User: The target is the LpdD-like chaperone-like domain-containing protein from Vibrio.

Target sequence: MITLTETLTDITVTLQLIEAGPDYCVVIYGGECPHIGAVAMGQPRPSLQDSTQTSASVSVLTVMGHKEDLLAHSIALRLASRLNAVVCVTCGIHIDDAHPDQIKVIQKLVNKLIEKLIAI

Starting minibinder sequence: SLEEVKKIYILIDISEGLINEFQGKDEELAYEATDEQNTLYQAALNWYLPDEEDEDKRELSPEDQKKVRNSAEKLKKMAKNPDHLKFINEFLQ

The two are predicted to dock like this:
């Protein structure tokens, strides 16, 4: 199990990865009152625009009225494409009541975590 | 605007119906529908990137507006449901 944590301006986001054979289970959570807002599954496939590059098909289950579905979708697409594997993402980053400045910080933290994960 | 993003969510719902219809029957169309859904999700996410304090004044970038309209055109070609076609046609007006 891999655990990665990043903090900026008192906001902390944690990413945990478990191997499921060739595929991955990822939990990413943080913010002030974290709870599960969305689950997304990315399935890698060749890009329709450029068959030499990997893209993904993403399925999303969302908690009604939450914006975390957008973030979960983005993370699943990026990870499944870059890892060329099925990735299940559980997103517990609470952003519905977040100030715009907090959303920017959360996006920076998520980007750092994804880059760290891929570099391993 | 928030009103534009609400319409994008309706297009996402339409694309989800198409994906479910085509999976196991026509995988190429299922993949095409998922590509348009990816575009719609990304456009909605980009709208939440804050340059302004008031959500009512935010608008999709010209690039994202064009991508969303292009995706709506492609979904229109795939759709058979009259209610979906009515919404897409009104959106594209």
């Amino acid at each position: 199990m891999i655990t990665l944590t990043e903090t900026l301006t008192d906001i902390t986001v944690t990413l945990q990865l478990i191997e499921a054979g060739p595929d991955y289970c990822v939990v990413i959570y943080g913010g002030e009152c974290p709870h599960i807002g969305a689950v997304a599954m990315g399935q890698p496939r060749p890009s329709l625009q450029d068959s030499t590059q990997t893209s993904a098909s993403v399925s999303v289950l969302t908690v009604m009225g939450h914006k975390e579905d957008l973030l979960a979708h983005s993370i699943a697409l990026r990870l499944a494409s870059r890892l060329n594997a099925v990735v299940c993402v559980t997103c517990g980053i609470h952003i519905d009541d977040a100030h715009p400045d907090q959303i920017k910080v959360i996006q920076k933290l998520v980007n750092k975590l994804i880059e760290k994960l891929i570099a391993i | 605007s928030l009103e534009e993003v609400k319409k994008i969510y309706i297009l996402i719902d339409i694309s989800e119906g198409l994906i479910n219809e085509f999976q196991g029957k026509d995988e190429e169309l299922a993949y095409e529908a998922t590509d348009e859904q990816n575009t719609l999700y990304q456009a909605a996410l980009n709208w939440y990137l804050p340059d302004e304090e008031d959500e009512d004044k935010r608008e999709l970038s010209p690039e994202d507006q064009k991508k969303v309209r292009n995706s709506a055109e492609k979904l229109k070609k795939m759709a058979k449901n009259p209610d979906h076609l009515k919404f897409i046609n009104e959106f594209l007006q």

All structures and binding outcomes here are computed, not measured.

Does Y31R make this a better binder?

Model: No, it is predicted to be a worse one. Tyr31, in the binder's second helix, rests against target Arg45. Arginine keeps that contact and reaches target Leu48, while binder Thr34 loses its hydrogen bonds to the target. Putting a positive charge beside another is the likely problem.

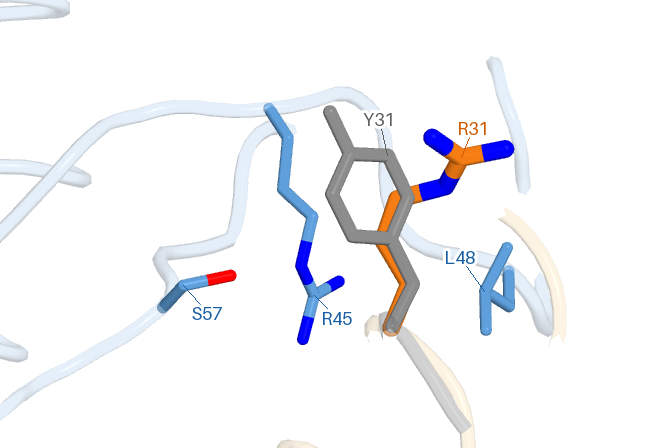
Y31R near target Arg45, Leu48 and Ser57, with the old side chain in gray, the new one in orange and target residues in blue. These views use one predicted model apiece and draw its polar contacts as dashes; the text counts only contacts that most of the models share.

User: What is your verdict on Y41F: a help, a hindrance, or neither?

Model: A hindrance to predicted binding. Binder Tyr41, also in the second helix, lies against target Val60, Leu70 and His73. Phenylalanine keeps the last two but loses Val60, which suggests that the hydroxyl helps the ring fill this site.

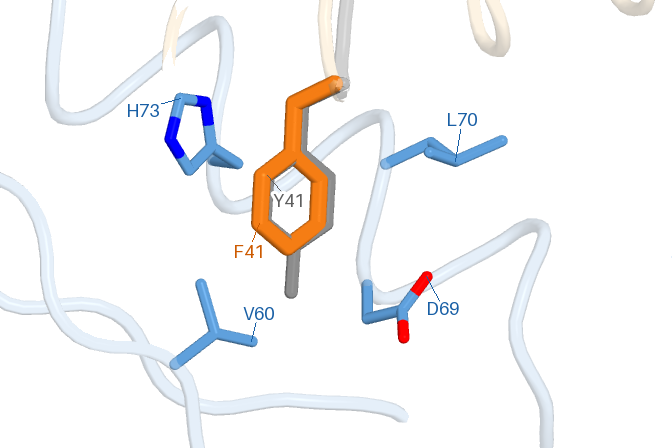
Y41F with target Val60, Leu70 and His73.

User: Would swapping the parent for the Y9F variant improve our hit?

Model: No, the prediction is a setback. Tyr9, in the binder's first helix, hydrogen-bonds to target Asp69 and touches Leu70. Phenylalanine contacts target His66 and Leu70 but cannot make the bond, and the added packing apparently does not compensate.

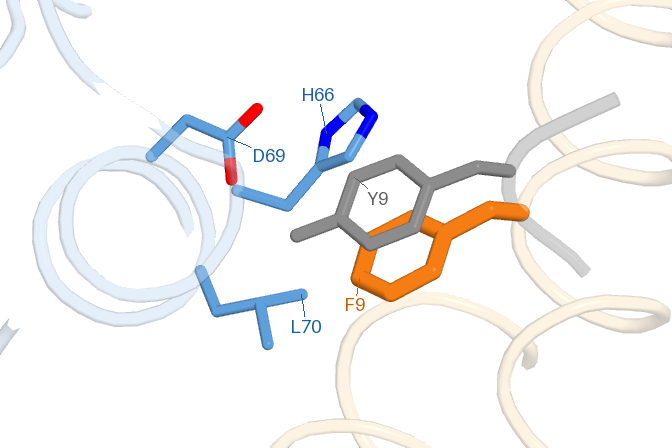
Y9F beside target His66, Asp69 and Leu70.

User: Does the L45Y variant lose affinity for the target?

Model: Yes, predicted affinity is lost. Leu45, in the binder's second helix, touches target Leu70. Tyrosine also reaches target Leu71, Ser74 and Gln107, hydrogen-bonding to the last. Elsewhere, binder Gln42 meets target Leu77, and binder Thr34 loses its bond to target Arg45. Despite the extra contacts, the larger ring may disturb how the helix sits.

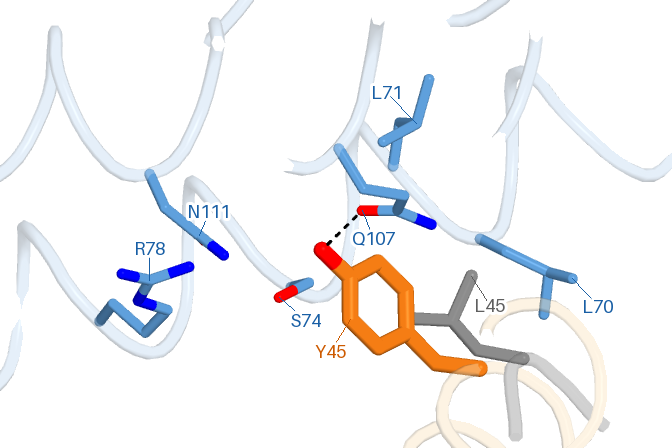
L45Y among target Leu70, Leu71, Ser74 and Gln107.

User: Does Y41S make the binder better?

Model: No, it is predicted to be far worse. Serine removes the binder ring that covers target Val60, Leu70 and His73. The variant has no reliable modelled placement, so its contacts are unknown, but that aromatic packing seems central to the interface.

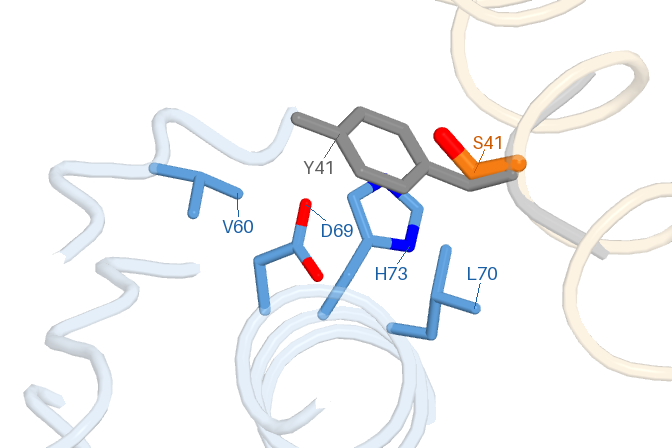
The Y41S variant laid onto the parent's pose, with target Val60, Leu70 and His73.

User: Is T34H a help, a hindrance, or neither?

Model: A help, by the prediction, and this variant becomes the parent. Thr34, in the binder's second helix, hydrogen-bonds to target Arg45 and Ser57. Histidine gives up both bonds and keeps only the packing against Ser57. Those bonds appear dispensable, but the contacts do not explain the gain.

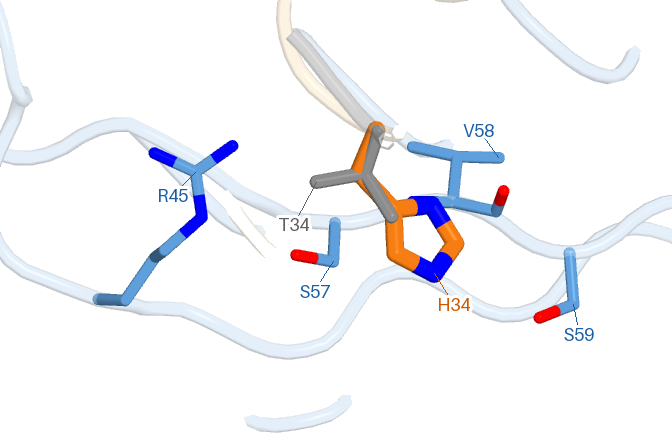
T34H with target Arg45, Ser57, Val58 and Ser59.

User: Would replacing this parent with its L45P variant be an improvement?

Model: No, a large predicted setback. Binder Leu45 leans on target Leu70, whereas the proline variant cannot be placed on the target with any certainty. Proline lacks the backbone amide hydrogen that a helix uses, so it probably distorts the helix carrying most of the interface.

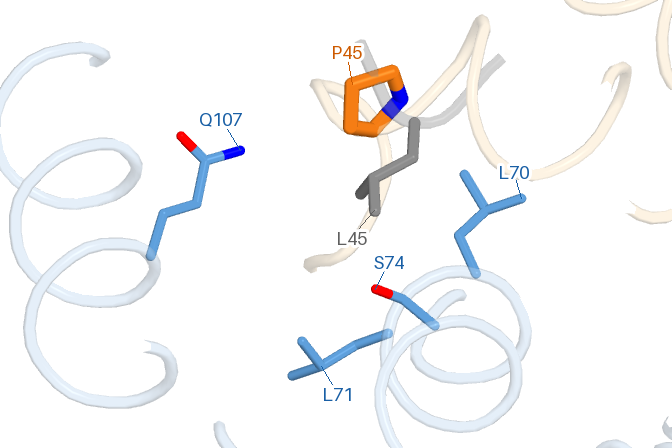
L45P near target Leu70, Leu71, Ser74 and Gln107.

User: Does the N38S variant lose affinity?

Model: No, computed affinity is about the same, and the parent stays. Asn38, in the binder's second helix, hydrogen-bonds to target His73 and the Ala56 backbone, and nestles against His73 and Leu77. Serine retains only the bond to His73, so a small polar side chain may be enough here.

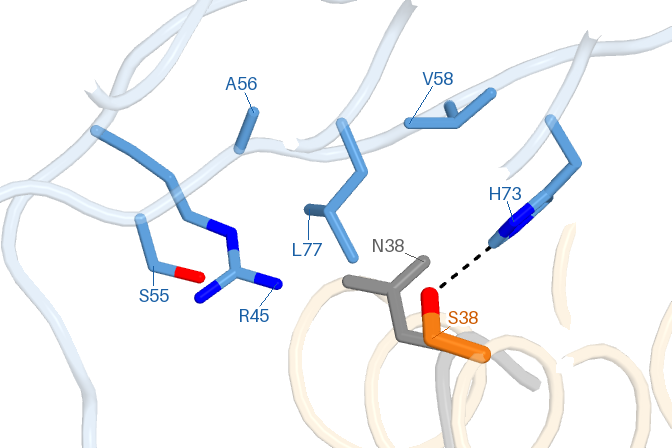
N38S with target Ala56, His73 and Leu77.

User: Does E32Q make a better binder?

Model: No, it is predicted to be much the same and is not kept. Glu32, in the binder's second helix, contacts target Leu48, which glutamine only grazes. Neither that contact nor the negative charge seems to matter much.

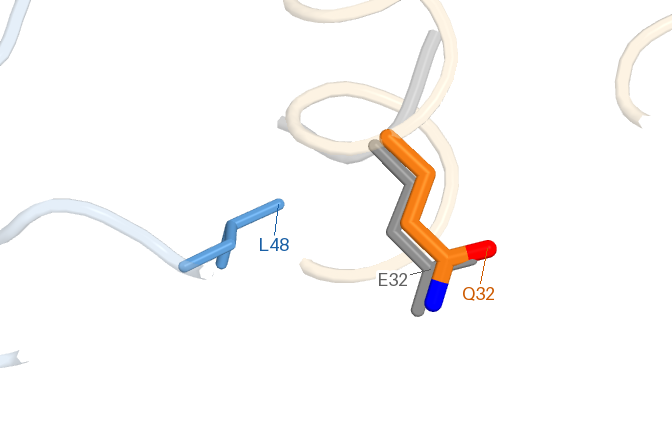
E32Q beside target Leu48.

User: What is the verdict on Q37F for binding?

Model: A predicted hindrance. Gln37, in the binder's second helix, just brushes target Val58 and His73. Phenylalanine settles against target Val60 and His73, but binder Tyr9 and Ala44 both lose touch with target Leu70. The new ring may gain its contacts at the expense of more useful ones.

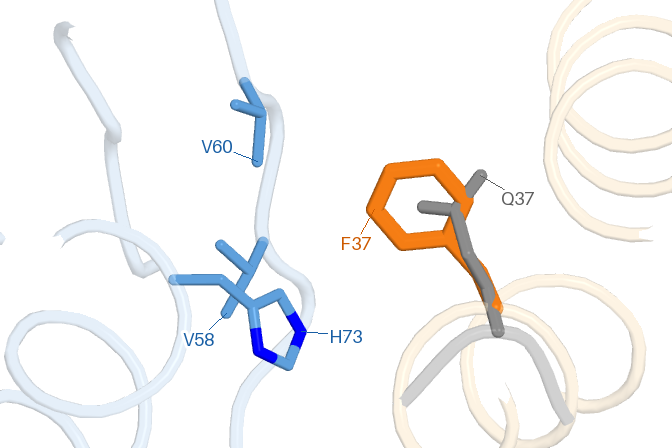
Q37F with target Val58, Val60 and His73.

User: Would swapping the parent for the Y31L variant improve the hit?

Model: Yes, a predicted improvement, and Y31L joins T34H in the parent. Binder Tyr31 lies against target Arg45 and Leu48, while leucine only skims them. Binder Asp35 gains a hydrogen bond to target Gln49, so the smaller side chain may let its neighbour fit more closely.

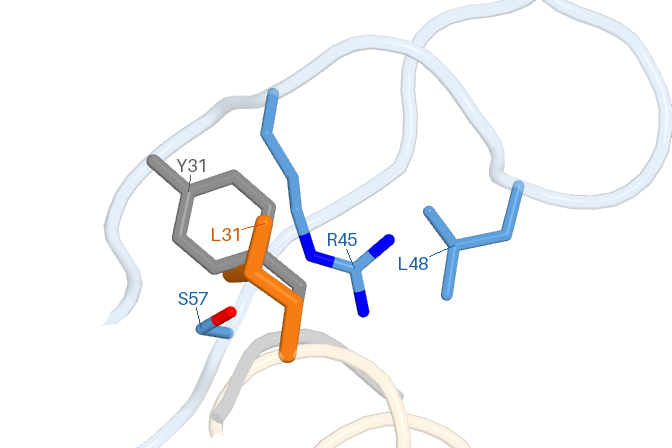
Y31L near target Arg45, Leu48 and Ser57.

User: On this new parent, does the L45Y variant lose affinity?

Model: Yes, modelled affinity falls again. Tyrosine extends the binder's contact from target Leu70 to Leu71, Ser74 and Gln107, this time without the hydrogen bond, and binder Gln42 again meets target Leu77. A loss on both parents suggests that the ring itself fits less well than leucine.

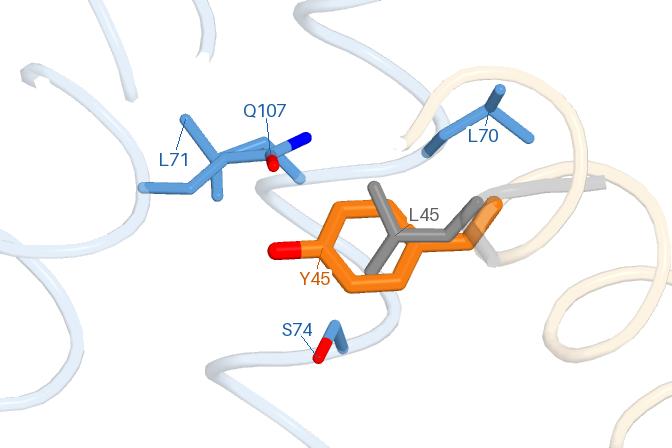
L45Y with target Leu70, Leu71, Ser74 and Gln107.

User: Does D35G make this a better binder?

Model: No, a far worse one in the prediction. Asp35, in the binder's second helix, forms a salt bridge with target Arg45, touches Leu48 and hydrogen-bonds to Gln49. Glycine leaves almost none of this. Binder Tyr9 also loses its bond to target Asp69, and binder Asn38 its contact with target Leu77. The missing charge pair probably matters, and glycine may loosen the helix too.

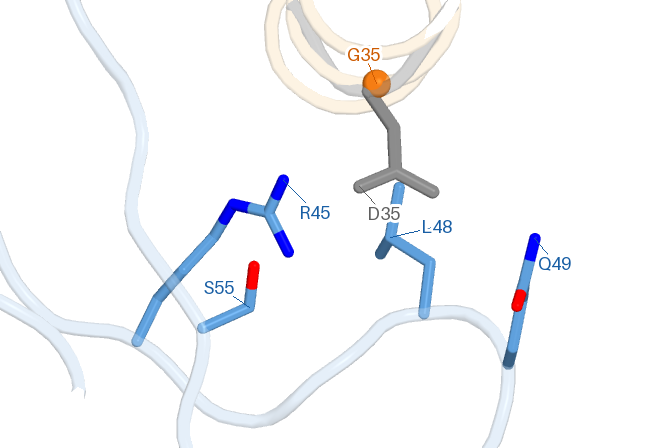
D35G with target Arg45, Leu48 and Gln49.

User: Does A44M help binding, hinder it, or neither?

Model: It is expected to hinder it. Ala44, in the binder's second helix, already touches target Leu70, and methionine finds no further partner. Binder Leu31 gains contact with target Arg45, but binder Tyr9 loses its bond to target Asp69. The longer side chain may crowd a close fit.

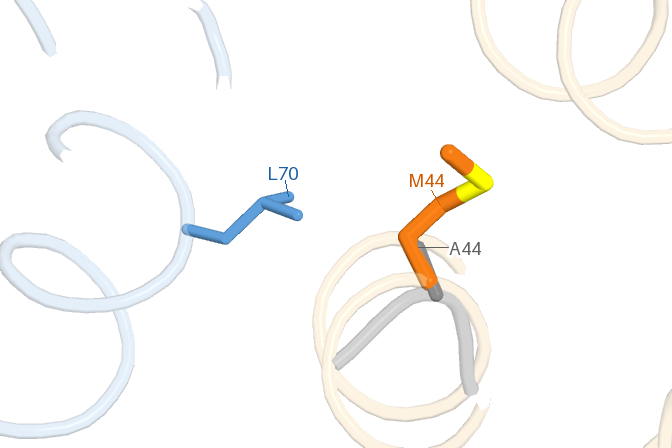
A44M beside target Leu70.

User: Would the L49F variant be an improvement on the parent?

Model: No, it is a lateral change in predicted binding, so leucine stays. Leu49, in a binder loop, contacts target Gln107. Phenylalanine adds target Leu71, Ile95 and Ile103, plus a backbone hydrogen bond to Gln107. Binder Leu45 also gains target Leu71, while binder Tyr9 loses its packing and hydrogen bond with target His66. The gains and losses may cancel.

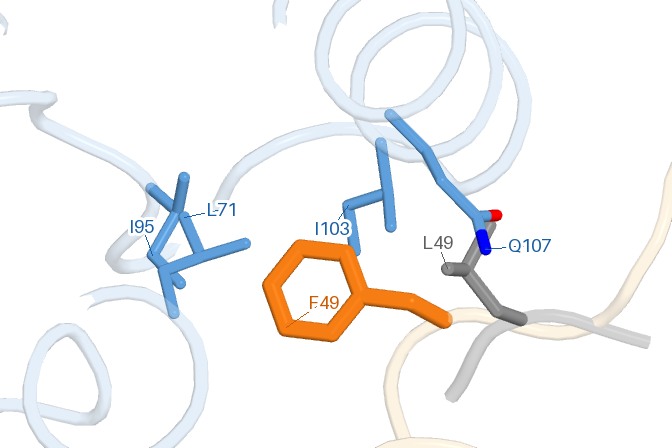
L49F among target Leu71, Ile95, Ile103 and Gln107.

User: Does the E55D variant lose affinity for the target?

Model: No, predicted affinity is preserved, and the parent is unchanged. Binder loop residue Glu55 forms a salt bridge with target Lys104 but also sits near the like-charged Asp101. The shorter aspartate makes no lasting target contact, perhaps shedding an attraction and a repulsion together.

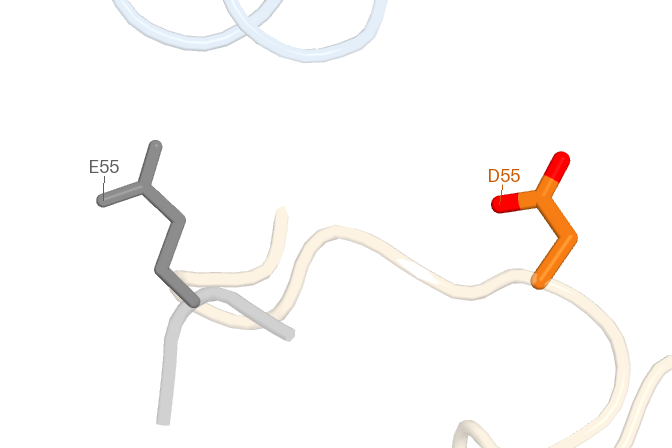
E55D with the parent laid onto the variant's pose and no target residue close enough to draw.

User: Does H34F make the binder better?

Model: No, predicted binding is about the same, so histidine remains. Binder His34 rests on target Ser57, and phenylalanine adds Val58. Binder Leu31 picks up target Arg45, while binder Tyr9 loses packing with target His66. Since the rings perform alike, shape may count for more here than hydrogen bonding.

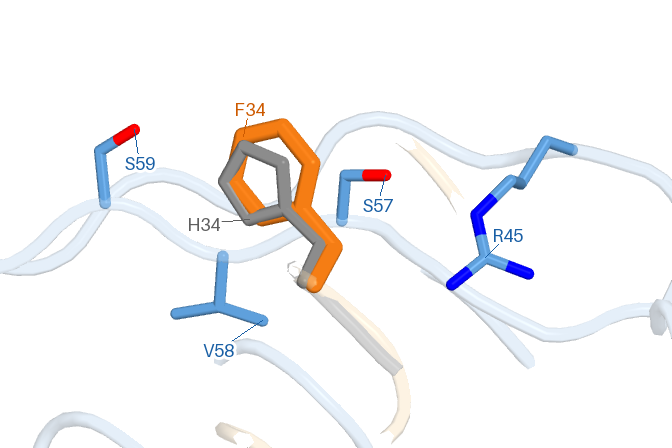
H34F with target Arg45, Ser57, Val58 and Ser59.

User: What is your verdict on A30Y: a help, a hindrance, or neither?

Model: A predicted help, and the mutation is kept. Neither alanine nor tyrosine at this position in the binder's second helix makes a stable target contact. Neighbouring Leu31 gains contact with target Leu48, so the effect may be indirect, though the contacts leave the cause uncertain.

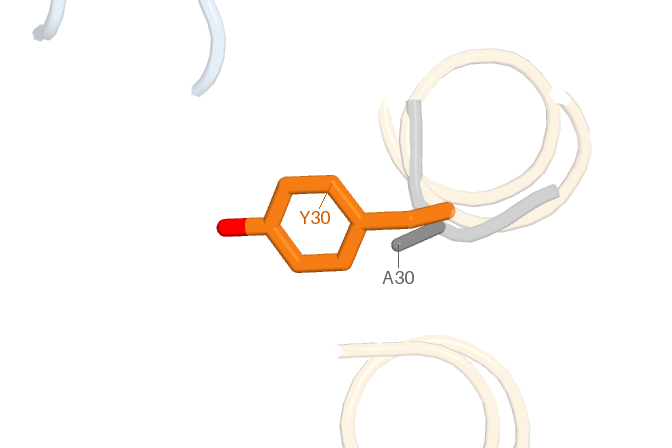
A30Y, with no target residue near enough to show.

User: Which design is best overall?

Model: The one carrying A30Y, Y31L and T34H. It is predicted to bind far better than the starting design, and its interface is modelled with confidence.

Final sequence: SLEEVKKIYILIDISEGLINEFQGKDEELYLEAHDEQNTLYQAALNWYLPDEEDEDKRELSPEDQKKVRNSAEKLKKMAKNPDHLKFINEFLQ

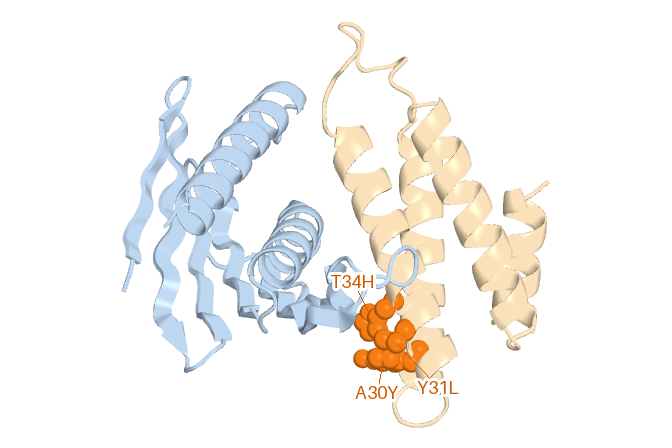
The whole final complex, with the target in pale blue, the binder in pale orange and the side chains that differ from the start as orange spheres.

User: What does this target want from a binder?

Model: The predictions favor a helix with an acidic anchor and an aromatic one: binder Asp35 paired with target Arg45, and binder Tyr41 against target Leu70 and His73. Around that leucine, they favor a small Ala44, an aliphatic Leu45 and tyrosine over phenylalanine at binder positions 9 and 41. Binder Tyr48 also lies there, though no variant tests it.

Earlier in the binder's second helix, they favor tyrosine at 30, leucine at 31 and a ring, histidine or phenylalanine, at 34. Binder positions 32, 38, 49 and 55 tolerate the substitutions tried.

They argue against arginine at binder position 31, proline at 45, stripping down either anchor, and extra bulk at 37, 44 or 45, where predicted binding weakens even when new contacts appear.